Biochemist: The target is the sulfurtransferase complex subunit TusC from Echinimonadaceae, with this sequence: MVLIWSTQSPIGDVAARETLDAALAFAAYDQAVTLLLSDAGVMQLQSMPNAKQAGAKNMSKLMKALPMYDIDNVYACQTSLSRFSIDTQQCVTPVQTATTDDIHALILGATHVIRV

The starting minibinder is: SIEEAFRAYLEKVKERTGISDEEIDEAIRLLMEPEPDMPAILDIEFYADGSAKLTVYNNKKSVNLFIDRNQ

Predicted structure:
């Protein structure tokens, strides 16, 4: 299992787009991918219907496409969701909430971690 | 393979940041030898000027492969 750990906001930051590029690359080479969003990265789960900001364009379309690449394991840090007031029922893709203990288990269960 | 996946991703990073082929080869070599019970970690920090810092954590060591190169 490869863990992609994304921590950066989609607004004005290239690191969020790098997260999805990494996830799709590893899935294309038949790796089992798990995505973890924490800190400002949880903002990538928000809908941006008019792409008001250049750094956020296409993020919702990319996040919605994850199941097509067999990326079904998407976690969001519970503390980060609360800090940024993210409603999981309104996220653009299904997510599981992750406690600190859940995040620790995800890291230990991975052979490789890519953090951006 | 996971090695091919890392190479494919890091080649994209190279095009955006100017990280060298030698740095990519070294990162991949370190990533392919994870510790038992510990993942190998690629940590990438992207900067606004288009540069990046790559750190590989392997065998309880960290190796900084690229630090703020601008032409």
């Amino acid at each position: 299992m490869v863990l992609i750990w994304s921590t950066q906001s989609p607004i004005g930051d290239v690191a969020a787009r790098e997260t999805l590029d990494a996830a799709l690359a590893f899935a294309a080479y038949d790796q089992a991918v798990t995505l973890l969003l924490s800190d400002a990265g949880v903002m990538q789960l928000q809908s941006m219907p008019n792409a008001k900001q250049a750094g956020a364009k296409n993020m919702s379309k990319l996040m919605k496409a994850l199941p097509m690449y067999d990326i079904d394991n998407v976690y969001a840090c519970q503390t980060s969701l609360s800090r940024f007031s993210i409603d999981t029922q309104q996220c653009v893709t299904p997510v599981q909430t992750a406690t600190t203990d859940d995040i620790h288990a995800l890291i230990l269960g991975a052979t490789h971690v890519i953090r951006v | 393979s996971i090695e091919e996946a890392f190479r494919a991703y890091l080649e994209k990073v190279k095009e955006r940041t100017g990280i060298s082929d030698e740095e990519i080869d070294e990162a991949i070599r370190l990533l392919m030898e994870p510790e038992p019970d510990m993942p190998a970690i690629l940590d990438i920090e992207f900067y606004a000027d288009g540069s990046a810092k790559l750190t590989v954590y392997n065998n309880k060591k960290s190796v900084n492969l690229f630090i703020d190169r601008n032409q």

Structural biologist: All the structures and binding outcomes here are computed, not measured.

Biochemist: The first candidate is L31R. In the binder's second helix, L31 lies against the target's H112 and hydrogen-bonds to it through the backbone. Is this variant predicted to bind worse than the starting design?

Structural biologist: Yes, far worse, so the starting design remains our baseline. The arginine still touches H112 and hydrogen-bonds to it and to the backbone of the target's T111. Those bonds apparently cannot pay for replacing a hydrophobic side chain with a charged one.

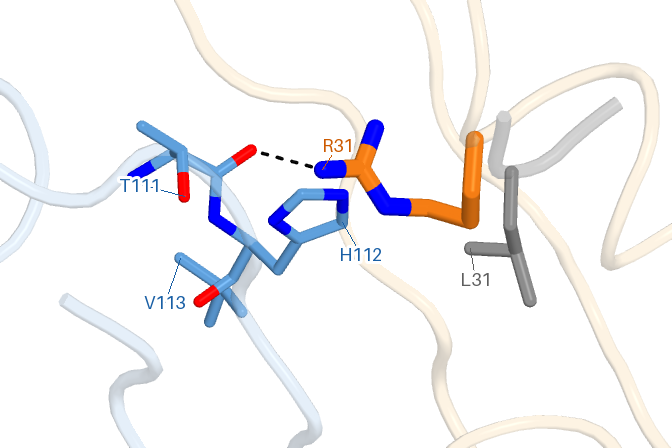
L31R beside the target's T111, H112 and V113, with the old side chain gray, the new one orange and target residues blue. The close-ups each come from a single predicted structure, whose polar contacts are dashed; a bond that most other predictions lack is treated as absent in the text.

Biochemist: F6, in the binder's first helix, rests against the target's F26, H112 and I114. If F6Y were built, would it beat the baseline?

Structural biologist: Most likely, yes: predicted binding improves, and F6Y becomes the baseline. Tyrosine keeps those contacts and adds a hydrogen bond to H112, although the binder's L31 loses its own. The ring probably preserves the hydrophobic fit while the hydroxyl finds a polar partner.

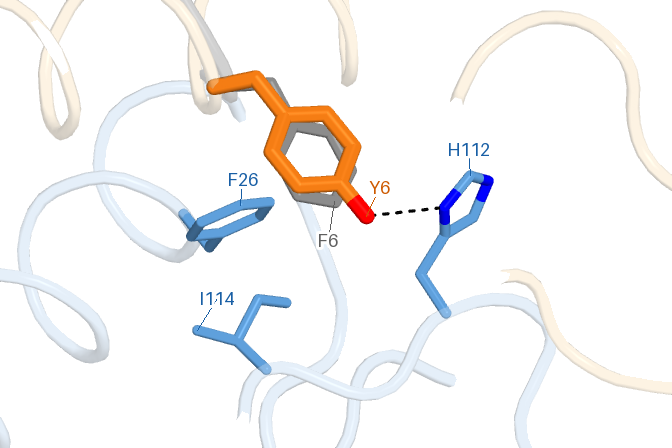
F6Y with the target's F26, H112 and I114.

Biochemist: The binder's terminal Q71 has no stable contact with the target. True or false: Q71L weakens predicted binding.

Structural biologist: False; it barely shifts, and we keep the baseline. The leucine finds no lasting partner either, which would explain the indifference.

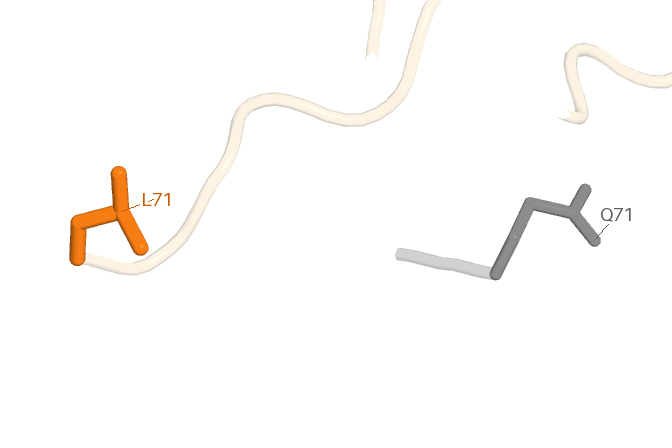
Q71L, with the old binder laid onto the new pose and no target residue close enough to draw.

Biochemist: Now Q71L comes with Y47F, in the binder's first strand. Neither original residue holds onto the target. Is binding predicted to be better, or not?

Structural biologist: Not better; about the same, so neither is kept. Both replacements also stay off the target, so removing the hydroxyl at 47 seems to matter little.

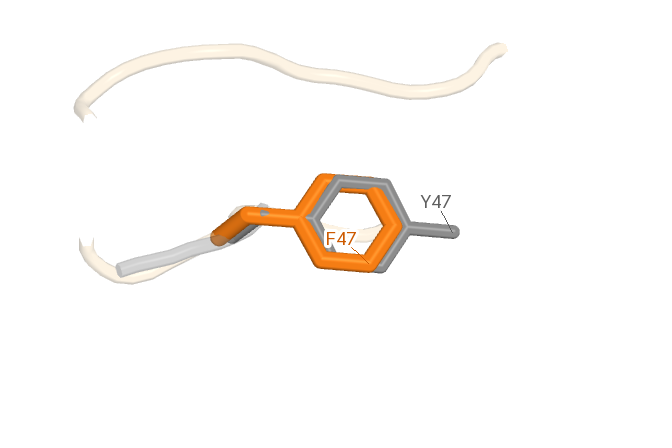
Y47F, with no target residue near enough to show.

Biochemist: Next is S1I with L42Y. The binder's S1 grazes the target's Y29 and Q31. Its strand residue L42 makes backbone hydrogen bonds to the target's V113 and R115 and leans on I114. Is the pair affinity-enhancing, reducing or neutral?

Structural biologist: Strongly affinity-reducing in the prediction, and we discard it. No reliable pose emerges, so there are no new contacts to interpret. A bulky tyrosine might disrupt the pairing of binder and target strands, but I cannot separate its effect from that of S1I.

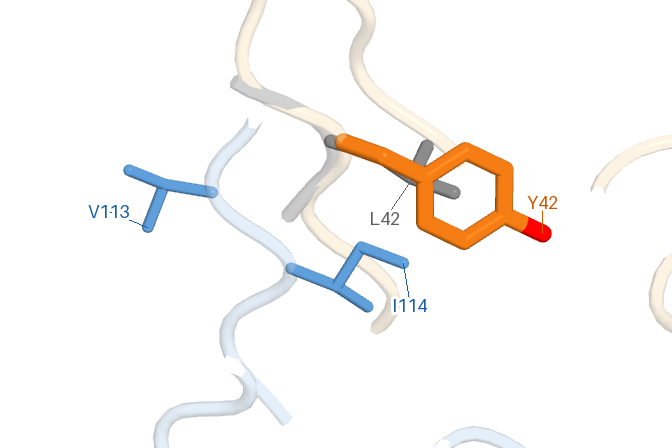
L42Y near the target's V113 and I114.

Biochemist: In the baseline's first helix, Y9 hydrogen-bonds to the target's E18 and touches D21 and A22. Help me understand how Y9N affects recognition.

Structural biologist: Predicted recognition suffers, so tyrosine stays. Asparagine retains only the A22 contact, and the binder's R16 loses its salt bridge to the target's D21. Asparagine is polar too, but probably too short to cover this helix and reach E18.

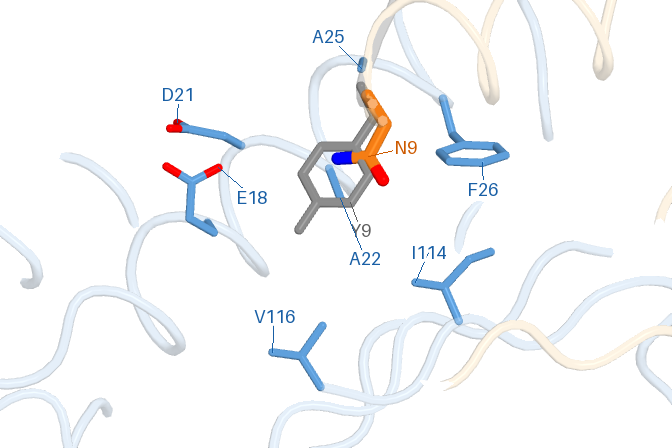
Y9N with target residues including E18, D21 and A22.

Biochemist: One turn along, the binder's V13 just brushes the target's E18. Does V13A bind worse than the baseline?

Structural biologist: Yes, it is predicted to, and it is dropped. Alanine has no steady target contact, and the salt bridge from the binder's R16 to D21 disappears again. Valine may help position its neighbours; its own faint contact hardly explains the loss.

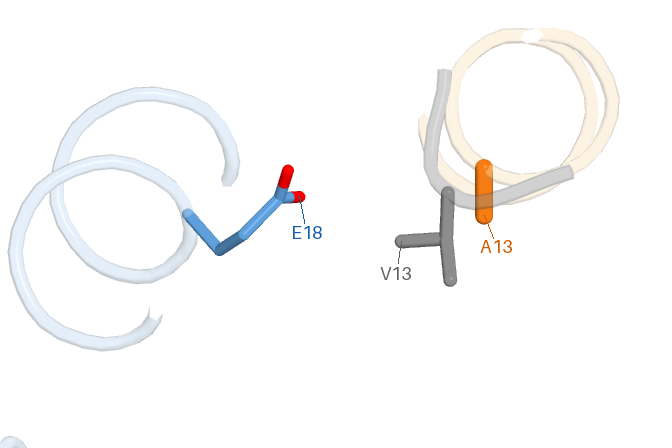
V13A near the target's E18.

Biochemist: Suppose we built A5F with V13L. In the binder's first helix, A5 sits against the target's F26 and Y29, while V13 skims E18. Would that beat the baseline?

Structural biologist: Probably not; it is predicted to fall far short and is set aside. Phenylalanine adds a contact with the target's A25, leucine makes no steady contact, and the binder's Y9 loses its hold on D21 and its hydrogen bond to E18. The large ring may wedge the helices apart, though either mutation could contribute.

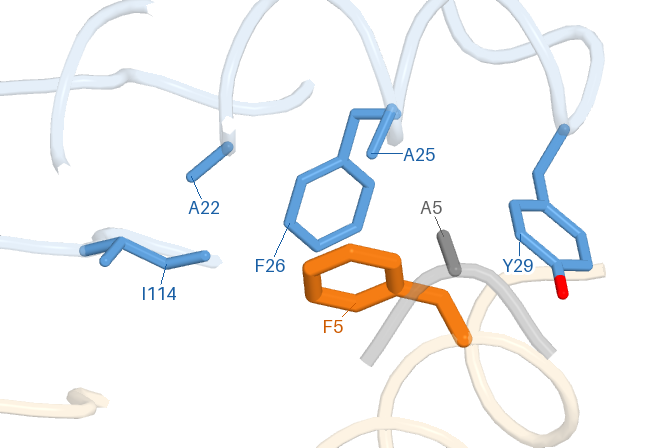
A5F among target residues including A25, F26 and Y29.

Biochemist: Then take A5V alone, at that same contact with the target's F26 and Y29. True or false: it makes a weaker binder.

Structural biologist: True, according to the prediction, so alanine stays. Valine also reaches the target's A25, but the binder's I2 loses the target's Q31, and its E4 loses Y29. Together with the previous candidate, this suggests a snug spot where extra bulk displaces neighbours.

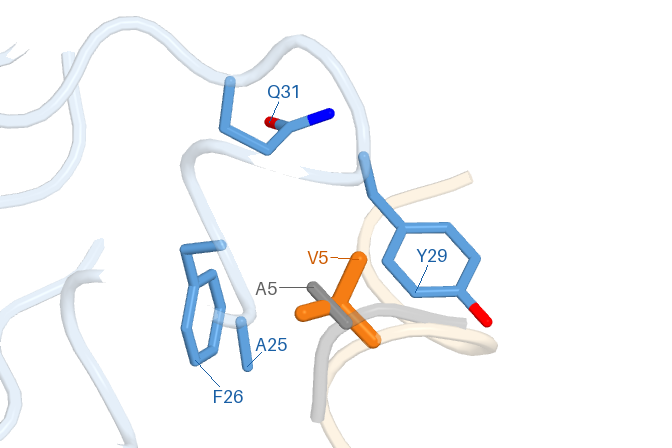
A5V with the target's A25, F26, Y29 and Q31.

Biochemist: Now Y6L with L42Y. The binder's Y6 contacts the target's F26, H112 and I114 and hydrogen-bonds to H112; L42 pairs with the target strand and touches I114. Is binding better, or not?

Structural biologist: Not. It is predicted to be far worse, with no trustworthy pose, and the baseline stands. Both candidates containing L42Y lack a pose, which casts suspicion on it, but here the loss of the ring and hydroxyl at 6 could matter too.

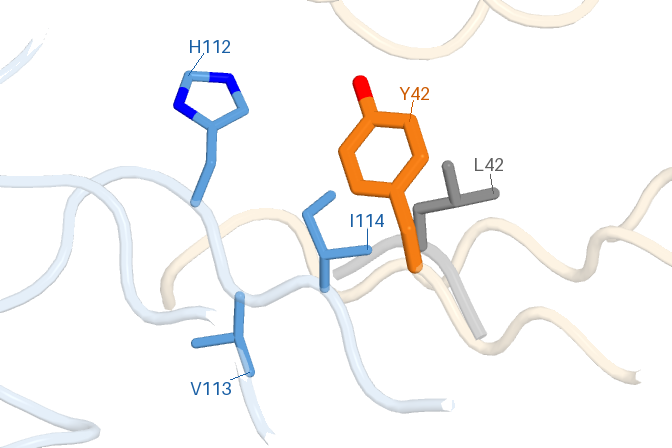
L42Y beside the target's H112, V113 and I114.

Biochemist: How would you categorise I2M with L42F: enhancing, reducing or neutral? The binder's I2 touches the target's F26, Q31 and H112, and L42 again lies along V113, I114 and R115.

Structural biologist: Affinity-reducing, by a large predicted margin, so neither is kept. Methionine adds a contact with the target's V2, and phenylalanine preserves the backbone bonds and I114 contact, though the binder's I41 loses V113. A ring at 42 may strain the strand pairing, but the contacts don't settle which mutation is responsible.

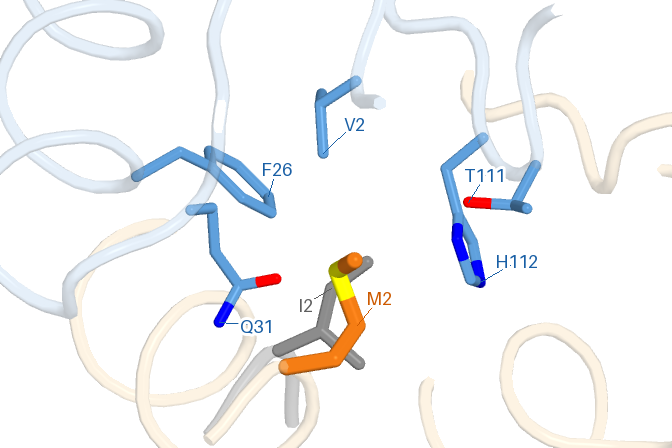
I2M with target residues including V2, F26, Q31 and H112.

Biochemist: Farther along the binder's strand, F46 nestles against the target's V14, E18 and V116. What does F46L do to recognition?

Structural biologist: Recognition is predicted to suffer, and F46 stays. Leucine touches only V14. It seems too small to span the target's helix and strand as the ring does, and offers nothing in compensation.

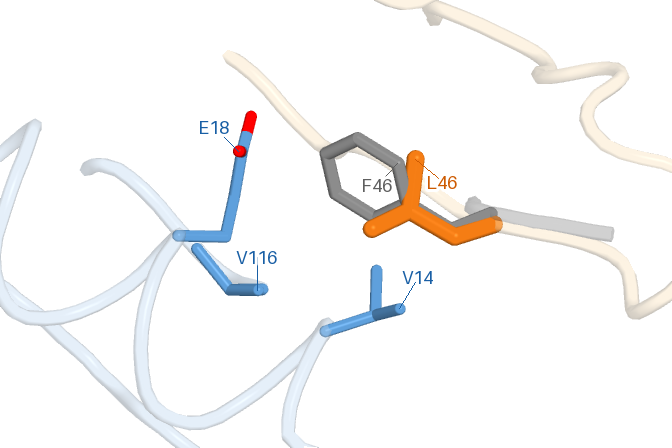
F46L with the target's V14, E18 and V116.

Biochemist: P39, in the loop before that binder strand, touches the target's I107, T111, H112 and V113. Is P39G worse at binding?

Structural biologist: No, it is predicted to be about equivalent, and the baseline is unchanged. Glycine only skims the target's A110 and T111. The proline's contacts apparently contribute little, despite looking extensive.

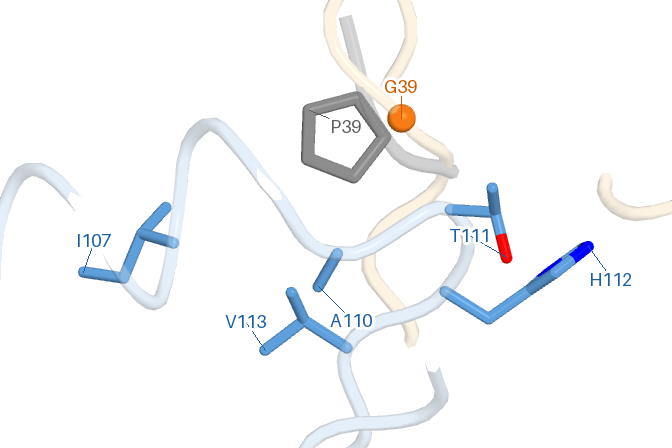
P39G near the target's I107 and A110 through V113.

Biochemist: Assuming L42V were built alone, would it beat the baseline? It replaces the binder leucine that touches the target's I114 and bonds to the V113 and R115 backbone.

Structural biologist: Probably not; it falls far short in the prediction, and leucine stays. Valine keeps those same contacts, so they don't explain the drop. Since the candidates with larger rings here also fare poorly, I infer that the site needs leucine's particular length and shape.

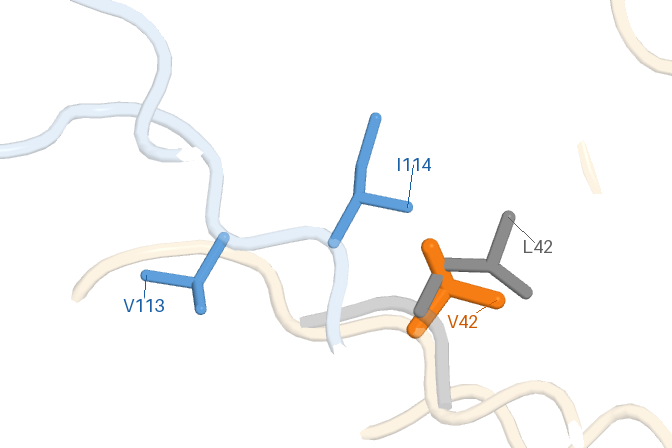
L42V with the target's V113 and I114.

Biochemist: R16, in the binder's first helix, forms salt bridges with the target's E18 and D21 but lies against the like-charged R17. True or false: R16F weakens binding.

Structural biologist: True, predicted binding weakens, so arginine is retained. Phenylalanine touches the target's V14 and avoids the repulsion, but gives up the salt bridges. The attraction to that acidic patch is probably worth more.

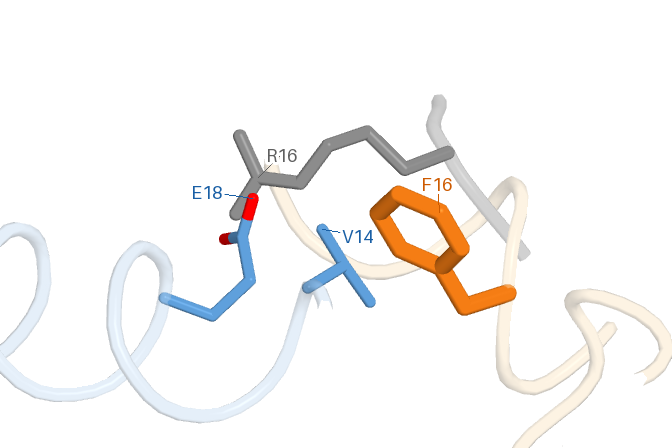
R16F near the target's V14 and E18, with the old binder superimposed on the new pose.

Biochemist: Next, Y6I with Y9I. The binder's Y6 covers the target's F26, H112 and I114, and Y9 covers D21 and A22; they hydrogen-bond to H112 and E18, respectively. Better binding, or not?

Structural biologist: Not. The prediction is worse, and both tyrosines stay. I6 touches only the target's F26, while I9 touches A22 and F26. Losing the rings' reach and their hydrogen bonds is a plausible cause, though I cannot divide the cost between them.

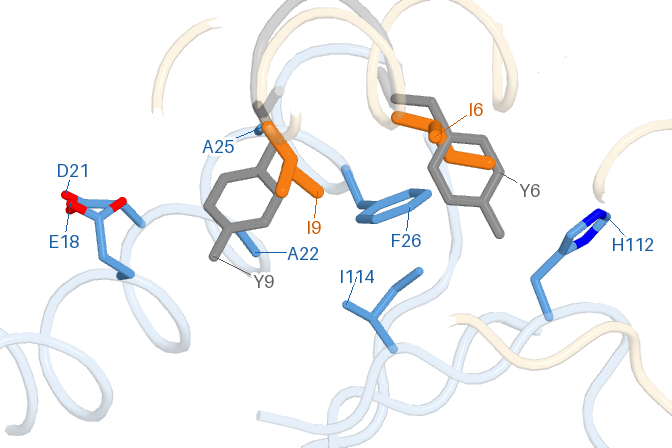
Y6I and Y9I with target residues including E18, A22, F26 and H112.

Biochemist: Now L65A, in the binder's third helix, with Q71L at its tail. Neither original residue has a stable target contact. Enhancing, reducing or neutral?

Structural biologist: Affinity-enhancing, by a large predicted margin. Both join F6Y in the new baseline. A65 stays off the target, but L71 now meets the target's W5, I103 and H104. The binder's F66 also gains the target's W5 and R115, and its I44 gains V116.

Q71L alone changed little, so L65A appears to be needed. Trimming that leucine may let the helix settle against the target and present its hydrophobic side chains. Without a candidate carrying only L65A, I cannot say how much L71 adds.

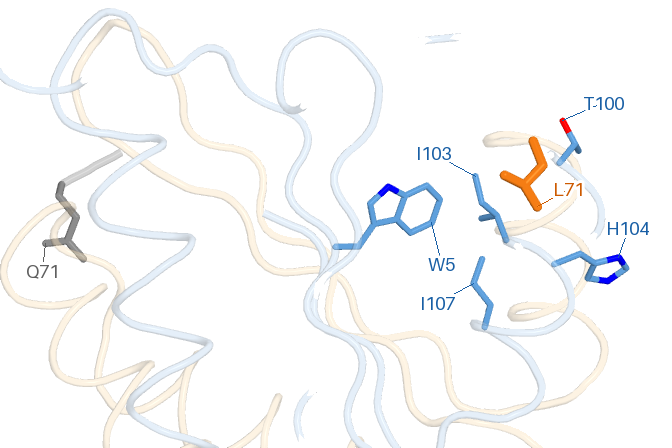
Q71L with target residues including W5, I103 and H104, with the old binder laid onto the new pose.

Biochemist: On this baseline, the binder's F46 still contacts the target's V14, E18 and V116. How does F46R affect recognition?

Structural biologist: Predicted recognition looks essentially the same, so F46 is kept. Arginine loses V14 and V116 but forms a salt bridge with E18. That may offset the lost packing, a trade leucine could not make.

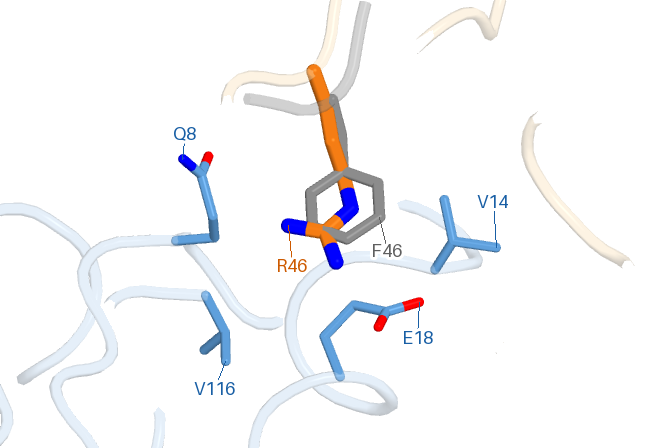
F46R with the target's Q8, V14, E18 and V116.

Biochemist: Which design comes out best overall?

Structural biologist: The one with F6Y, L65A and Q71L, predicted to bind far better than the start, with a confidently modelled interface. Its sequence is: SIEEAYRAYLEKVKERTGISDEEIDEAIRLLMEPEPDMPAILDIEFYADGSAKLTVYNNKKSVNAFIDRNL

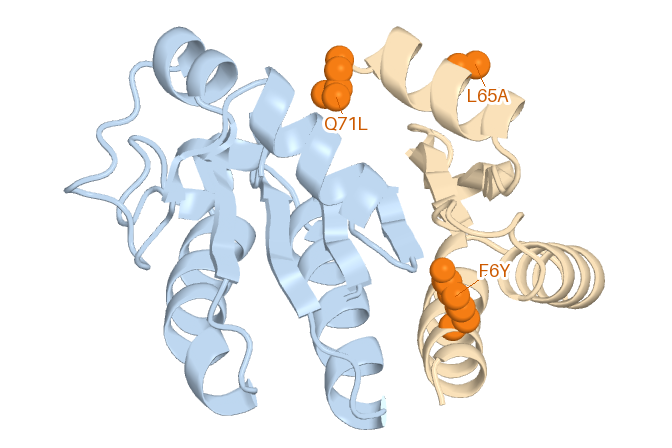
The final complex, with the target pale blue, the binder pale orange and side chains that differ from the start as orange spheres.

Biochemist: What does this target want from a binder?

Structural biologist: The predictions favor a binder strand, residues 40 to 44, paired with the target's backbone from T111 to R115, with leucine at 42 against I114 and D43 in a salt bridge with R115. Binder position 46 accepts either a ring spanning the target's V14 and V116 or an arginine pairing with E18.

In the binder's first helix, they favor a small alanine at 5 against the target's F26 and Y29, tyrosines at 6 and 9 that both pack and hydrogen-bond to the target's H112 and E18, valine at 13, and arginine at 16 facing the acidic E18 and D21. At the binder's far end, they favor alanine at 65 together with leucine at 71, letting F66, I67 and L71 cover the target patch around W5, I103, H104, I107 and L108.

They argue against extra bulk at binder position 5, arginine at 31, valine and probably rings at 42, and shorter side chains at 9, 13 or 46. An added contact is no guarantee of better predicted binding, and a residue that never touches the target can still matter.